Biochemist: Which surface of the photosystem II protein PsbQ, from cyanobacteria, does this antibody Fv cover?

The target is MLRVPGVVADLTTSLTVEEKVAFRRQSIRVMKEQFELATVAAKAQDYAIARDNFFVPGRRIWFMFGGTIKRQSPTLYEPLQSRLNRINTSLGQSRPQQNALMSDLQEVNRLMQQAVTTSDANL

The starting Fv is VH: QVQLQQSGTELVMPGASVKMSCKASGYTFTDYFMHWVKQRPGQGLEWIGSIYPSYDFISHNEKFKGKATLTVDESSSTAYMQLSSLTSEDSAVYFCSRLPDSRSQRAYWGQGTSVTVSS VL: DIVLTQSPAILSVSPGERVSFSCRASQNIFKILHWYQQRTNESPRLIIKYASKSVSGIPSRFSGSGSGTDFTLSINSVESEDIADYYCQQWVYFALTFGGGTKLELK

Co-folded model of the target and the binder:
């Protein structure tokens, strides 16, 4: 189960405001790209590759920035967290339910475009 | 005072398994990643894997998938690593550590657990 | 994975000299890079965090610089107690990685 990760606040004393914003914006784009790659792999039923693209950078980045998304857009955060939790459970199984997994991944990809837009619009 | 206290030296036979511990004190164990790091004699530091105690987040160096199993006991604030199918290549010092990340800018290292795999 | 490449493998300097350690990342890691010192038979210790930030208890002769992919650790006047191995480390997105290390020796 994915939980709300810590906020970027522990980077405050180490990075300038500009650097923190750039890091967050890049990170959310990397997360979106990795979920898209997971979707392509899952569509081909290559669940090993889907797991790798979803879990490694996606879970790490969500751990870092999920709290920021929650603060900046609660209405985006809740459905995104819900779908990510369902995908996490599904890809943890040996044989995911293909149609449900694909539906969740497609919705995450749509929501991630909004996350990029929200991140770009905020400091 | 943050401390990571590791279990003692292990002398084991090839093919066996070993399980070592890292007891944390002085901080909220479930709020931070615990990392495991291998160092062979005269060699550099090699990341094995990481575990976040308060939820199902384990990440492994691909090299150590199937070799190392990471677990925690939240009630005793103790992290464990089990190494399986030991060979001479597994002879090393193994550290647990808490390293800088998005929640912390501080580092703490255990004293290391030495494992010697004899033939 | 993000590869950290440290160079050189060995630095031999006289006491009092300035020395620099290089760490190069295969991808942009901003300033999210940390430096560790490990003396013989000891655990590593953090000496520079976030590329350039000081750590309490570390002598001021240690400094760090860089961002993006090129990072440098410097000791402006090497002392005998600085004989150790030095490692850079990152964990931004992917696997946590250490550089291969640089051994500091005194002539």
């Amino acid at each position: 189960m994915l939980r709300v990760p810590g906020v970027v606040a522990d980077l405050t004393t180490s990075l300038t405001v500009e650097e923190k914003v750039a890091f967050r914006r890049q990170s959310i784009r990397v997360m979106k790209e990795q979920f898209e790659l997971a979707t392509v792999a899952a569509k081909a039923q290559d669940y090993a590759i889907a797991r790798d693209n979803f879990f490694v950078p996606g879970r790490r980045i969500w751990f870092m920035f999920g709290g920021t998304i929650k603060r900046q857009s609660p209405t985006l955060y809740e459905p995104l967290q819900s779908r990510l939790n369902r995908i996490n459970t599904s890809l943890g199984q040996s044989r995911p339910q293909q149609n449900a997994l694909m539906s969740d991944l497609q919705e995450v990809n749509r929501l991630m475009q909004q996350a990029v837009t929200t991140s770009d619009a905020n400091l | 005072q943050v401390q990571l206290q590791q279990s003692g030296t292990e002398l084991v036979m090839p093919g066996a398994s070993v399980k070592m511990s890292c007891k944390a004190s002085g901080y909220t164990f479930t709020d931070y990643f615990m990392h495991w790091v291998k160092q062979r004699p005269g060699q550099g530091l090699e990341w094995i894997g990481s575990i976040y105690p308060s939820y199902d987040f384990i990440s492994h160096n691909e090299k150590f998938k199937g070799k190392a199993t990471l677990t925690v006991d939240e009630s005793s604030s103790t992290a464990y690593m089990q190494l399986s199918s030991l060979t001479s290549e597994d002879s090393a010092v193994y550290f647990c550590s808490r390293l800088p990340d998005s929640r912390s800018q501080r580092a703490y290292w255990g004293q290391g657990t030495s494992v010697t795999v004899s033939s | 994975d993000i590869v950290l490449t440290q160079s050189p493998a060995i630095l031999s300097v006289s006491p009092g000299e300035r020395v620099s350690f290089s760490c190069r990342a295969s991808q942009n890691i901003f300033k999210i890079l940390h430096w560790y010192q490990q003396r013989t038979n000891e655990s590593p210790r953090l000496i520079i965090k976030y590329a350039s930030k000081s750590v309490s208890g570390i002598p001021s002769r240690f400094s760090g610089s860089g961002s993006g992919t090129d990072f440098t650790l410097s000791i402006n006047s090497v002392e005998s107690e600085d004989i150790a191995d030095y490692y850079c480390q990152q964990w931004v997105y992917f696997a946590l990685t250490f550089g291969g290390g640089t051994k500091l020796e005194l002539k």

Structural biologist: A largely helical face mixing charged and hydrophobic side chains, plus part of the N-terminal stretch. Numbering is sequential along each chain, and antibody residues are called heavy or light. Every structure and effect here is predicted, and none rests on binding measurements.

Biochemist: Each trial is compared with the incumbent, the best design so far. What does light W91Y do?

Structural biologist: The tryptophan lies against target Arg60 and makes a backbone hydrogen bond with it. The mutation is expected to hurt. Tyrosine keeps the packing but loses the bond, though light Tyr93 gains one to Arg60. The smaller ring may support the arginine less well.

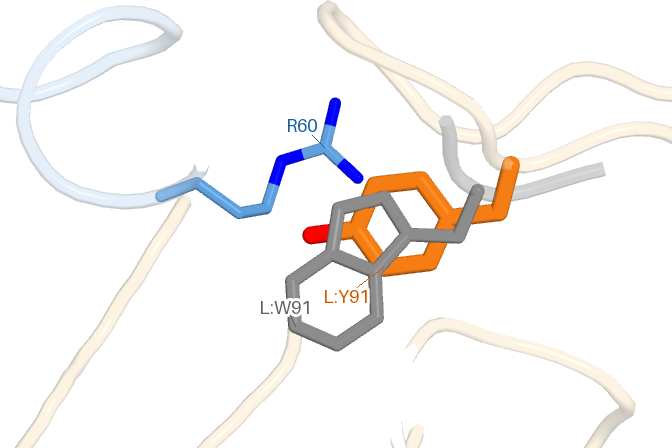
Light W91Y beside target Arg60, with the old side chain gray, the new one orange and target residues blue. Dashes in these pictures mark polar contacts in a single prediction; the description keeps to bonds found in a majority of the models.

Biochemist: And light Y93L, in the same CDR-L3 loop?

Structural biologist: This tyrosine nestles among target Phe23, Ser27, Val30, Ile61 and Met64, hydrogen-bonding to Gln26 and Ser27. Computed binding goes down sharply. No reliable pose emerges, which suggests that the ring and its hydroxyl help anchor the complex.

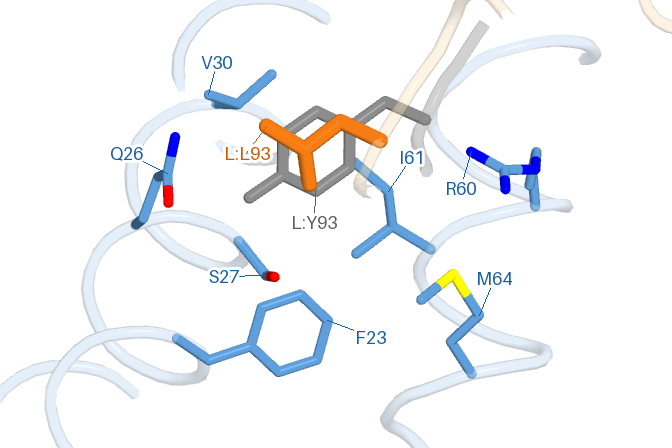
Light Y93L with target Phe23, Gln26, Ser27, Val30, Ile61 and Met64.

Biochemist: What about heavy F33Y, in CDR-H1?

Structural biologist: The phenylalanine rests on target Phe63. Adding a hydroxyl is predicted to be beneficial, and this becomes the incumbent. The ring now meets target Arg60, and light Ser67 gains a hydrogen bond to target Glu19. A more polar group may suit the arginine-bearing surface.

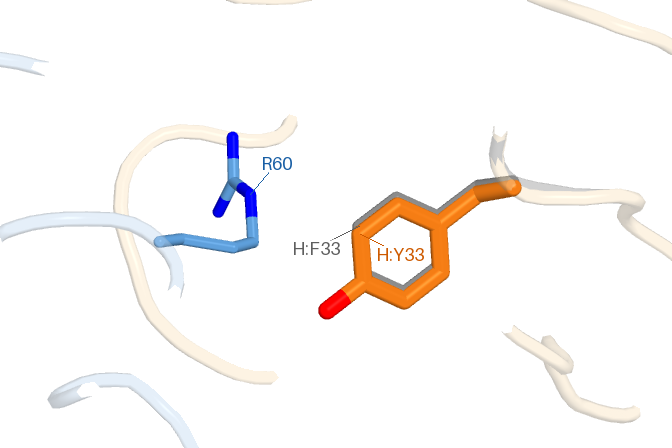
Heavy F33Y near target Arg60, with the old binder laid onto the new pose.

Biochemist: How does heavy Q105A fare, in CDR-H3?

Structural biologist: In the incumbent, the glutamine simply touches target Asp10. Computed binding goes up, so alanine is carried forward. It keeps that contact, and light Tyr50 now reaches Asp10 too. Perhaps shortening the side chain lets its neighbors settle closer.

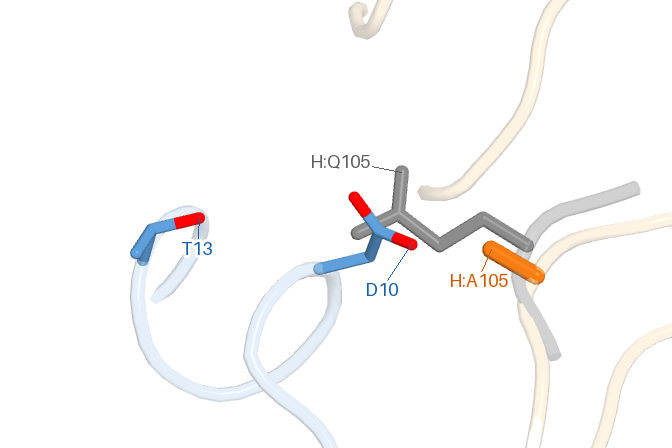
Heavy Q105A beside target Asp10 and Thr13.

Biochemist: What happens with light V92W?

Structural biologist: The valine makes a backbone hydrogen bond with target Arg60. Tryptophan is predicted to be strongly deleterious. It reaches target Phe23 and Met64, but the pose shifts, light Trp91 loses its bond to Arg60, and heavy Tyr52 leaves target Phe63. The large ring probably pushes the partners out of register.

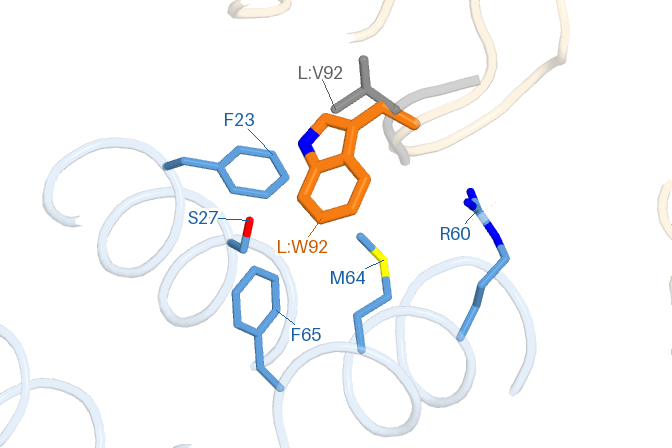
Light V92W among target Phe23, Arg60 and Met64.

Biochemist: And light K31D, in CDR-L1?

Structural biologist: The lysine forms a salt bridge with target Glu19, hydrogen-bonds to the backbone of Ser14 and touches Leu15. Reversing its charge is expected to hurt badly. Aspartate contacts target Thr12, Ser14 and Leu15, but the bridge is gone, and a negative charge near Glu19 is probably unwelcome.

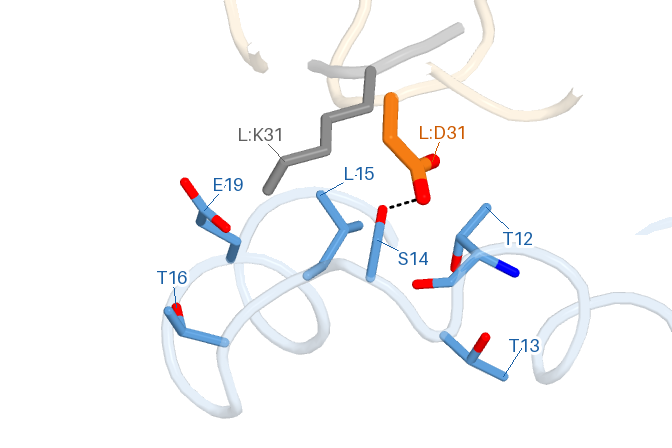
Light K31D with target Thr12, Ser14, Leu15 and Glu19.

Biochemist: What does heavy Y33D do?

Structural biologist: By now the tyrosine leans on target Val56 and Arg60. Aspartate is expected to help, giving a new incumbent. It forms a salt bridge with target Arg59, which heavy Tyr52 now touches as well. Pairing charges here seems worth more than the ring's packing.

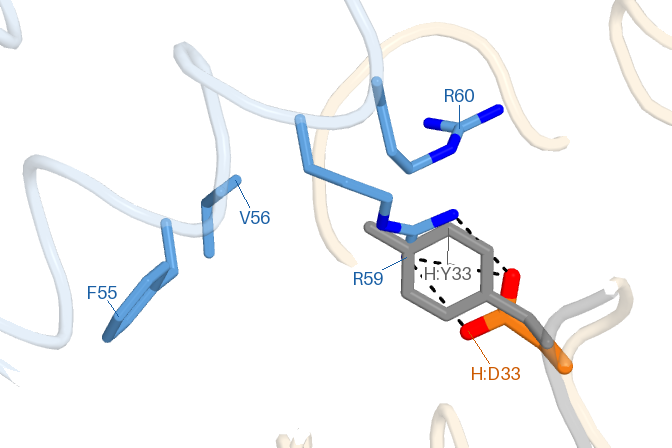
Heavy Y33D near target Val56, Arg59 and Arg60.

Biochemist: How about light Y93K?

Structural biologist: The tyrosine still occupies its pocket between target Phe23 and Met64, with hydrogen bonds to Gln26, Ser27 and Arg60. Computed binding goes down. Lysine touches only target Val30, the pose moves, and heavy Asp33 switches from target Arg59 to Arg60. A flexible, charged chain seems a poor match for this mostly hydrophobic pocket.

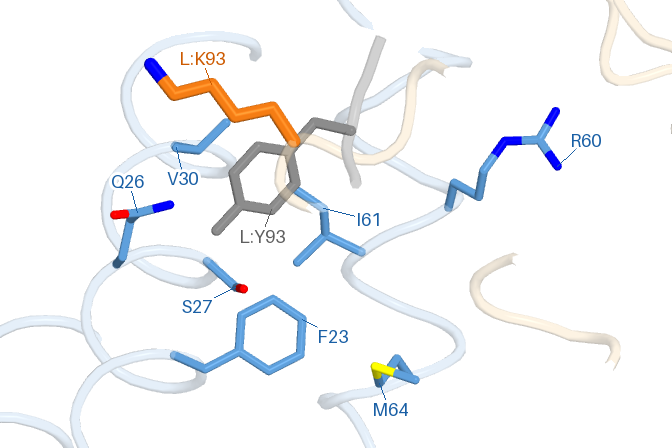
Light Y93K with target Phe23, Ser27, Val30 and Met64.

Biochemist: And light I32R?

Structural biologist: The isoleucine sits against target Leu11 and Phe23. The mutation is predicted to be deleterious. Arginine keeps Phe23 but gives up Leu11 and brings its positive charge close to target Arg60, so repulsion and poorer hydrophobic packing are both plausible causes.

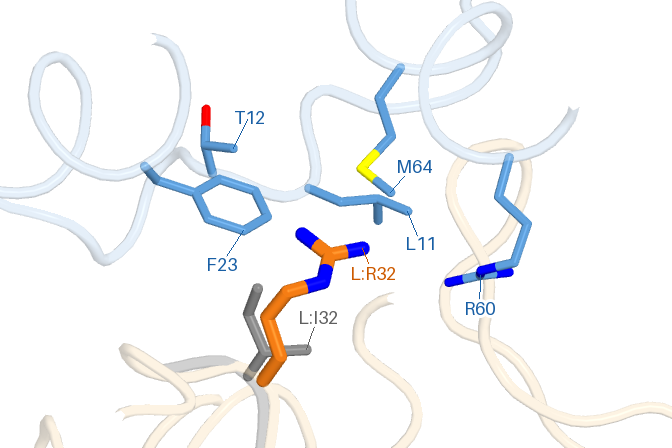
Light I32R near target Leu11, Phe23 and Arg60.

Biochemist: What does light Y93L do in the present incumbent?

Structural biologist: It replaces the same pocket-filling, hydrogen-bonding tyrosine, and is expected to hurt. This time there is a pose, with leucine against target Phe23, Ser27, Val30, Pro57 and Ile61. The tyrosine's hydrogen bonds and its Met64 contact vanish, so hydrophobic packing alone appears insufficient.

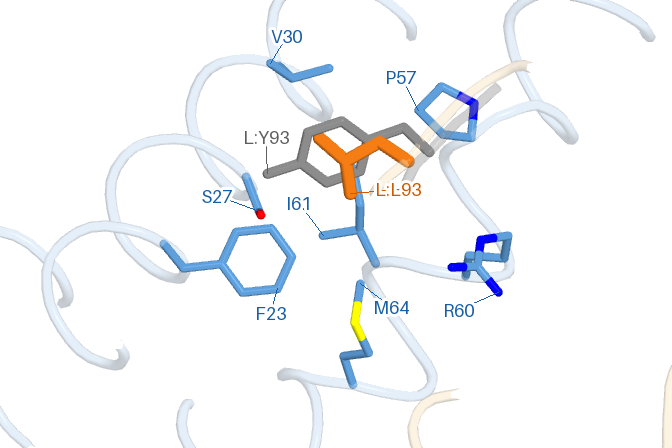
Light Y93L with target Phe23, Ser27, Val30, Pro57 and Ile61.

Biochemist: And light V92W in this background?

Structural biologist: Here the valine touches target Phe23 besides bonding to Arg60. Computed binding goes down steeply. The complex has no dependable pose, so contacts cannot explain the result, though crowding would fit the earlier shift.

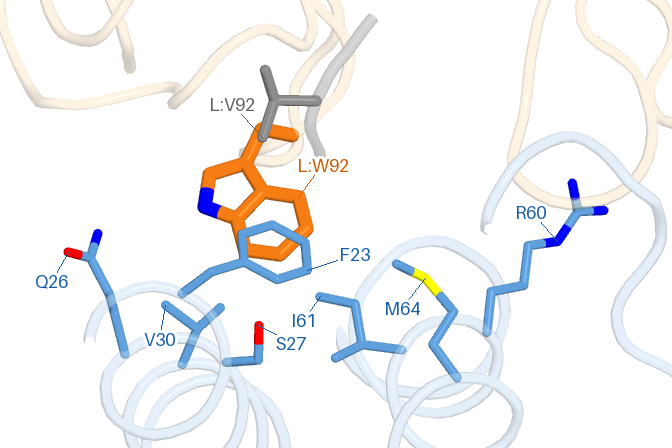
Light V92W near target Phe23, Arg60 and Met64.

Biochemist: What comes of heavy D33L?

Structural biologist: The aspartate holds the salt bridge to target Arg59. Leucine is predicted to be severely deleterious. It finds no lasting contact, the pose changes, and heavy Tyr52 also leaves Arg59. Leucine offers neither a charge nor a ring, and the bridge probably helps orient the heavy chain.

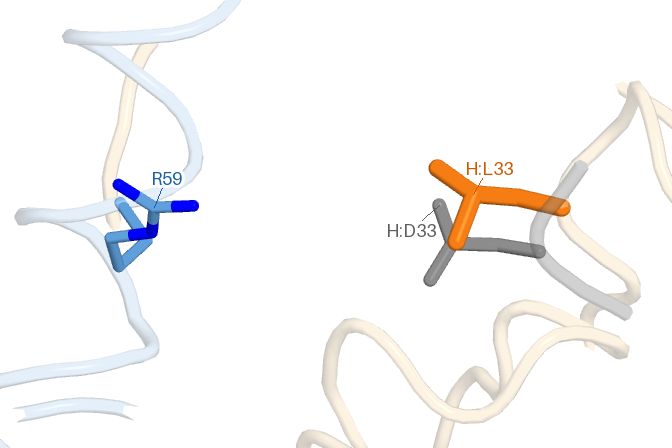
Heavy D33L beside target Arg59.

Biochemist: What about heavy Y55A, in CDR-H2?

Structural biologist: The tyrosine hydrogen-bonds to the backbone of target Met1, makes a backbone bond with Arg51 and touches Asn88. The mutation is predicted to be neutral, and the incumbent stays. Alanine has no consistent contact, so those interactions apparently contribute little or are offset by small gains elsewhere.

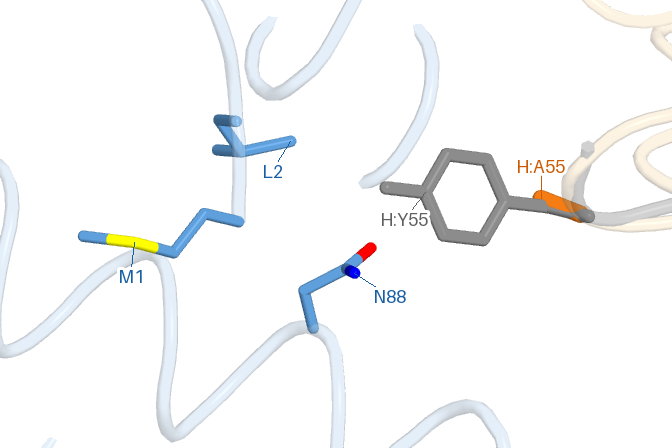
Heavy Y55A near target Met1, Leu2 and Asn88.

Biochemist: And heavy Y55V?

Structural biologist: It removes the same tyrosine from target Met1, Arg51 and Asn88. Computed binding stays about level, leaving the incumbent in place. Valine only grazes Asn88, again suggesting a tolerant position.

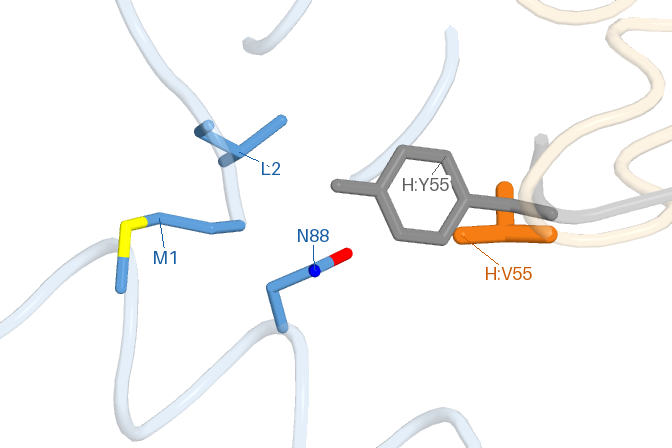
Heavy Y55V near target Met1, Leu2 and Asn88.

Biochemist: Which design is best overall?

Structural biologist: The one carrying heavy F33D+Q105A, reached through tyrosine at position 33. Its predicted binding is far better than the starting design's, and its interface is modelled with confidence.

Its sequence is VH: QVQLQQSGTELVMPGASVKMSCKASGYTFTDYDMHWVKQRPGQGLEWIGSIYPSYDFISHNEKFKGKATLTVDESSSTAYMQLSSLTSEDSAVYFCSRLPDSRSARAYWGQGTSVTVSS VL: DIVLTQSPAILSVSPGERVSFSCRASQNIFKILHWYQQRTNESPRLIIKYASKSVSGIPSRFSGSGSGTDFTLSINSVESEDIADYYCQQWVYFALTFGGGTKLELK

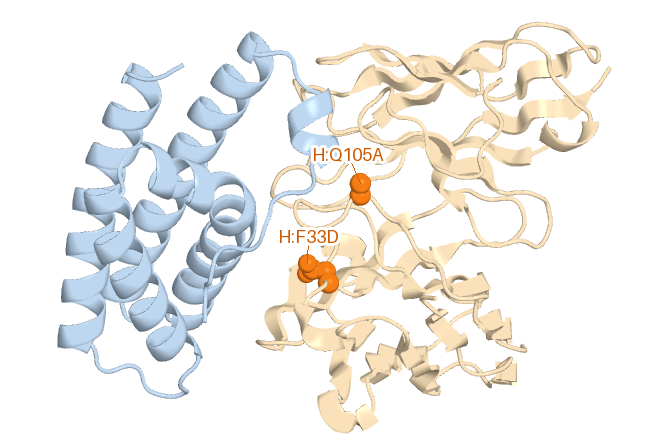
The whole final complex, with the target pale blue, the binder pale orange and side chains that differ from the start as orange spheres.

Biochemist: So what does this target want from a binder?

Structural biologist: The predictions favor tyrosine at light 93, filling the pocket around target Phe23, Val30, Ile61 and Met64 while hydrogen-bonding to Gln26 and Ser27. They favor complementary charges on either side: aspartate at heavy 33 for target Arg59, and lysine at light 31 for target Glu19. They also prefer tryptophan at light 91 against target Arg60, compact hydrophobic residues at light 32 and 92 against target Phe23, and a small one at heavy 105 beside target Asp10. Heavy 55 tolerates smaller side chains.

They argue against bulk at light 92, leucine or lysine at light 93, leucine at heavy 33, an acid facing target Glu19, and arginine at light 32, close to target Arg60.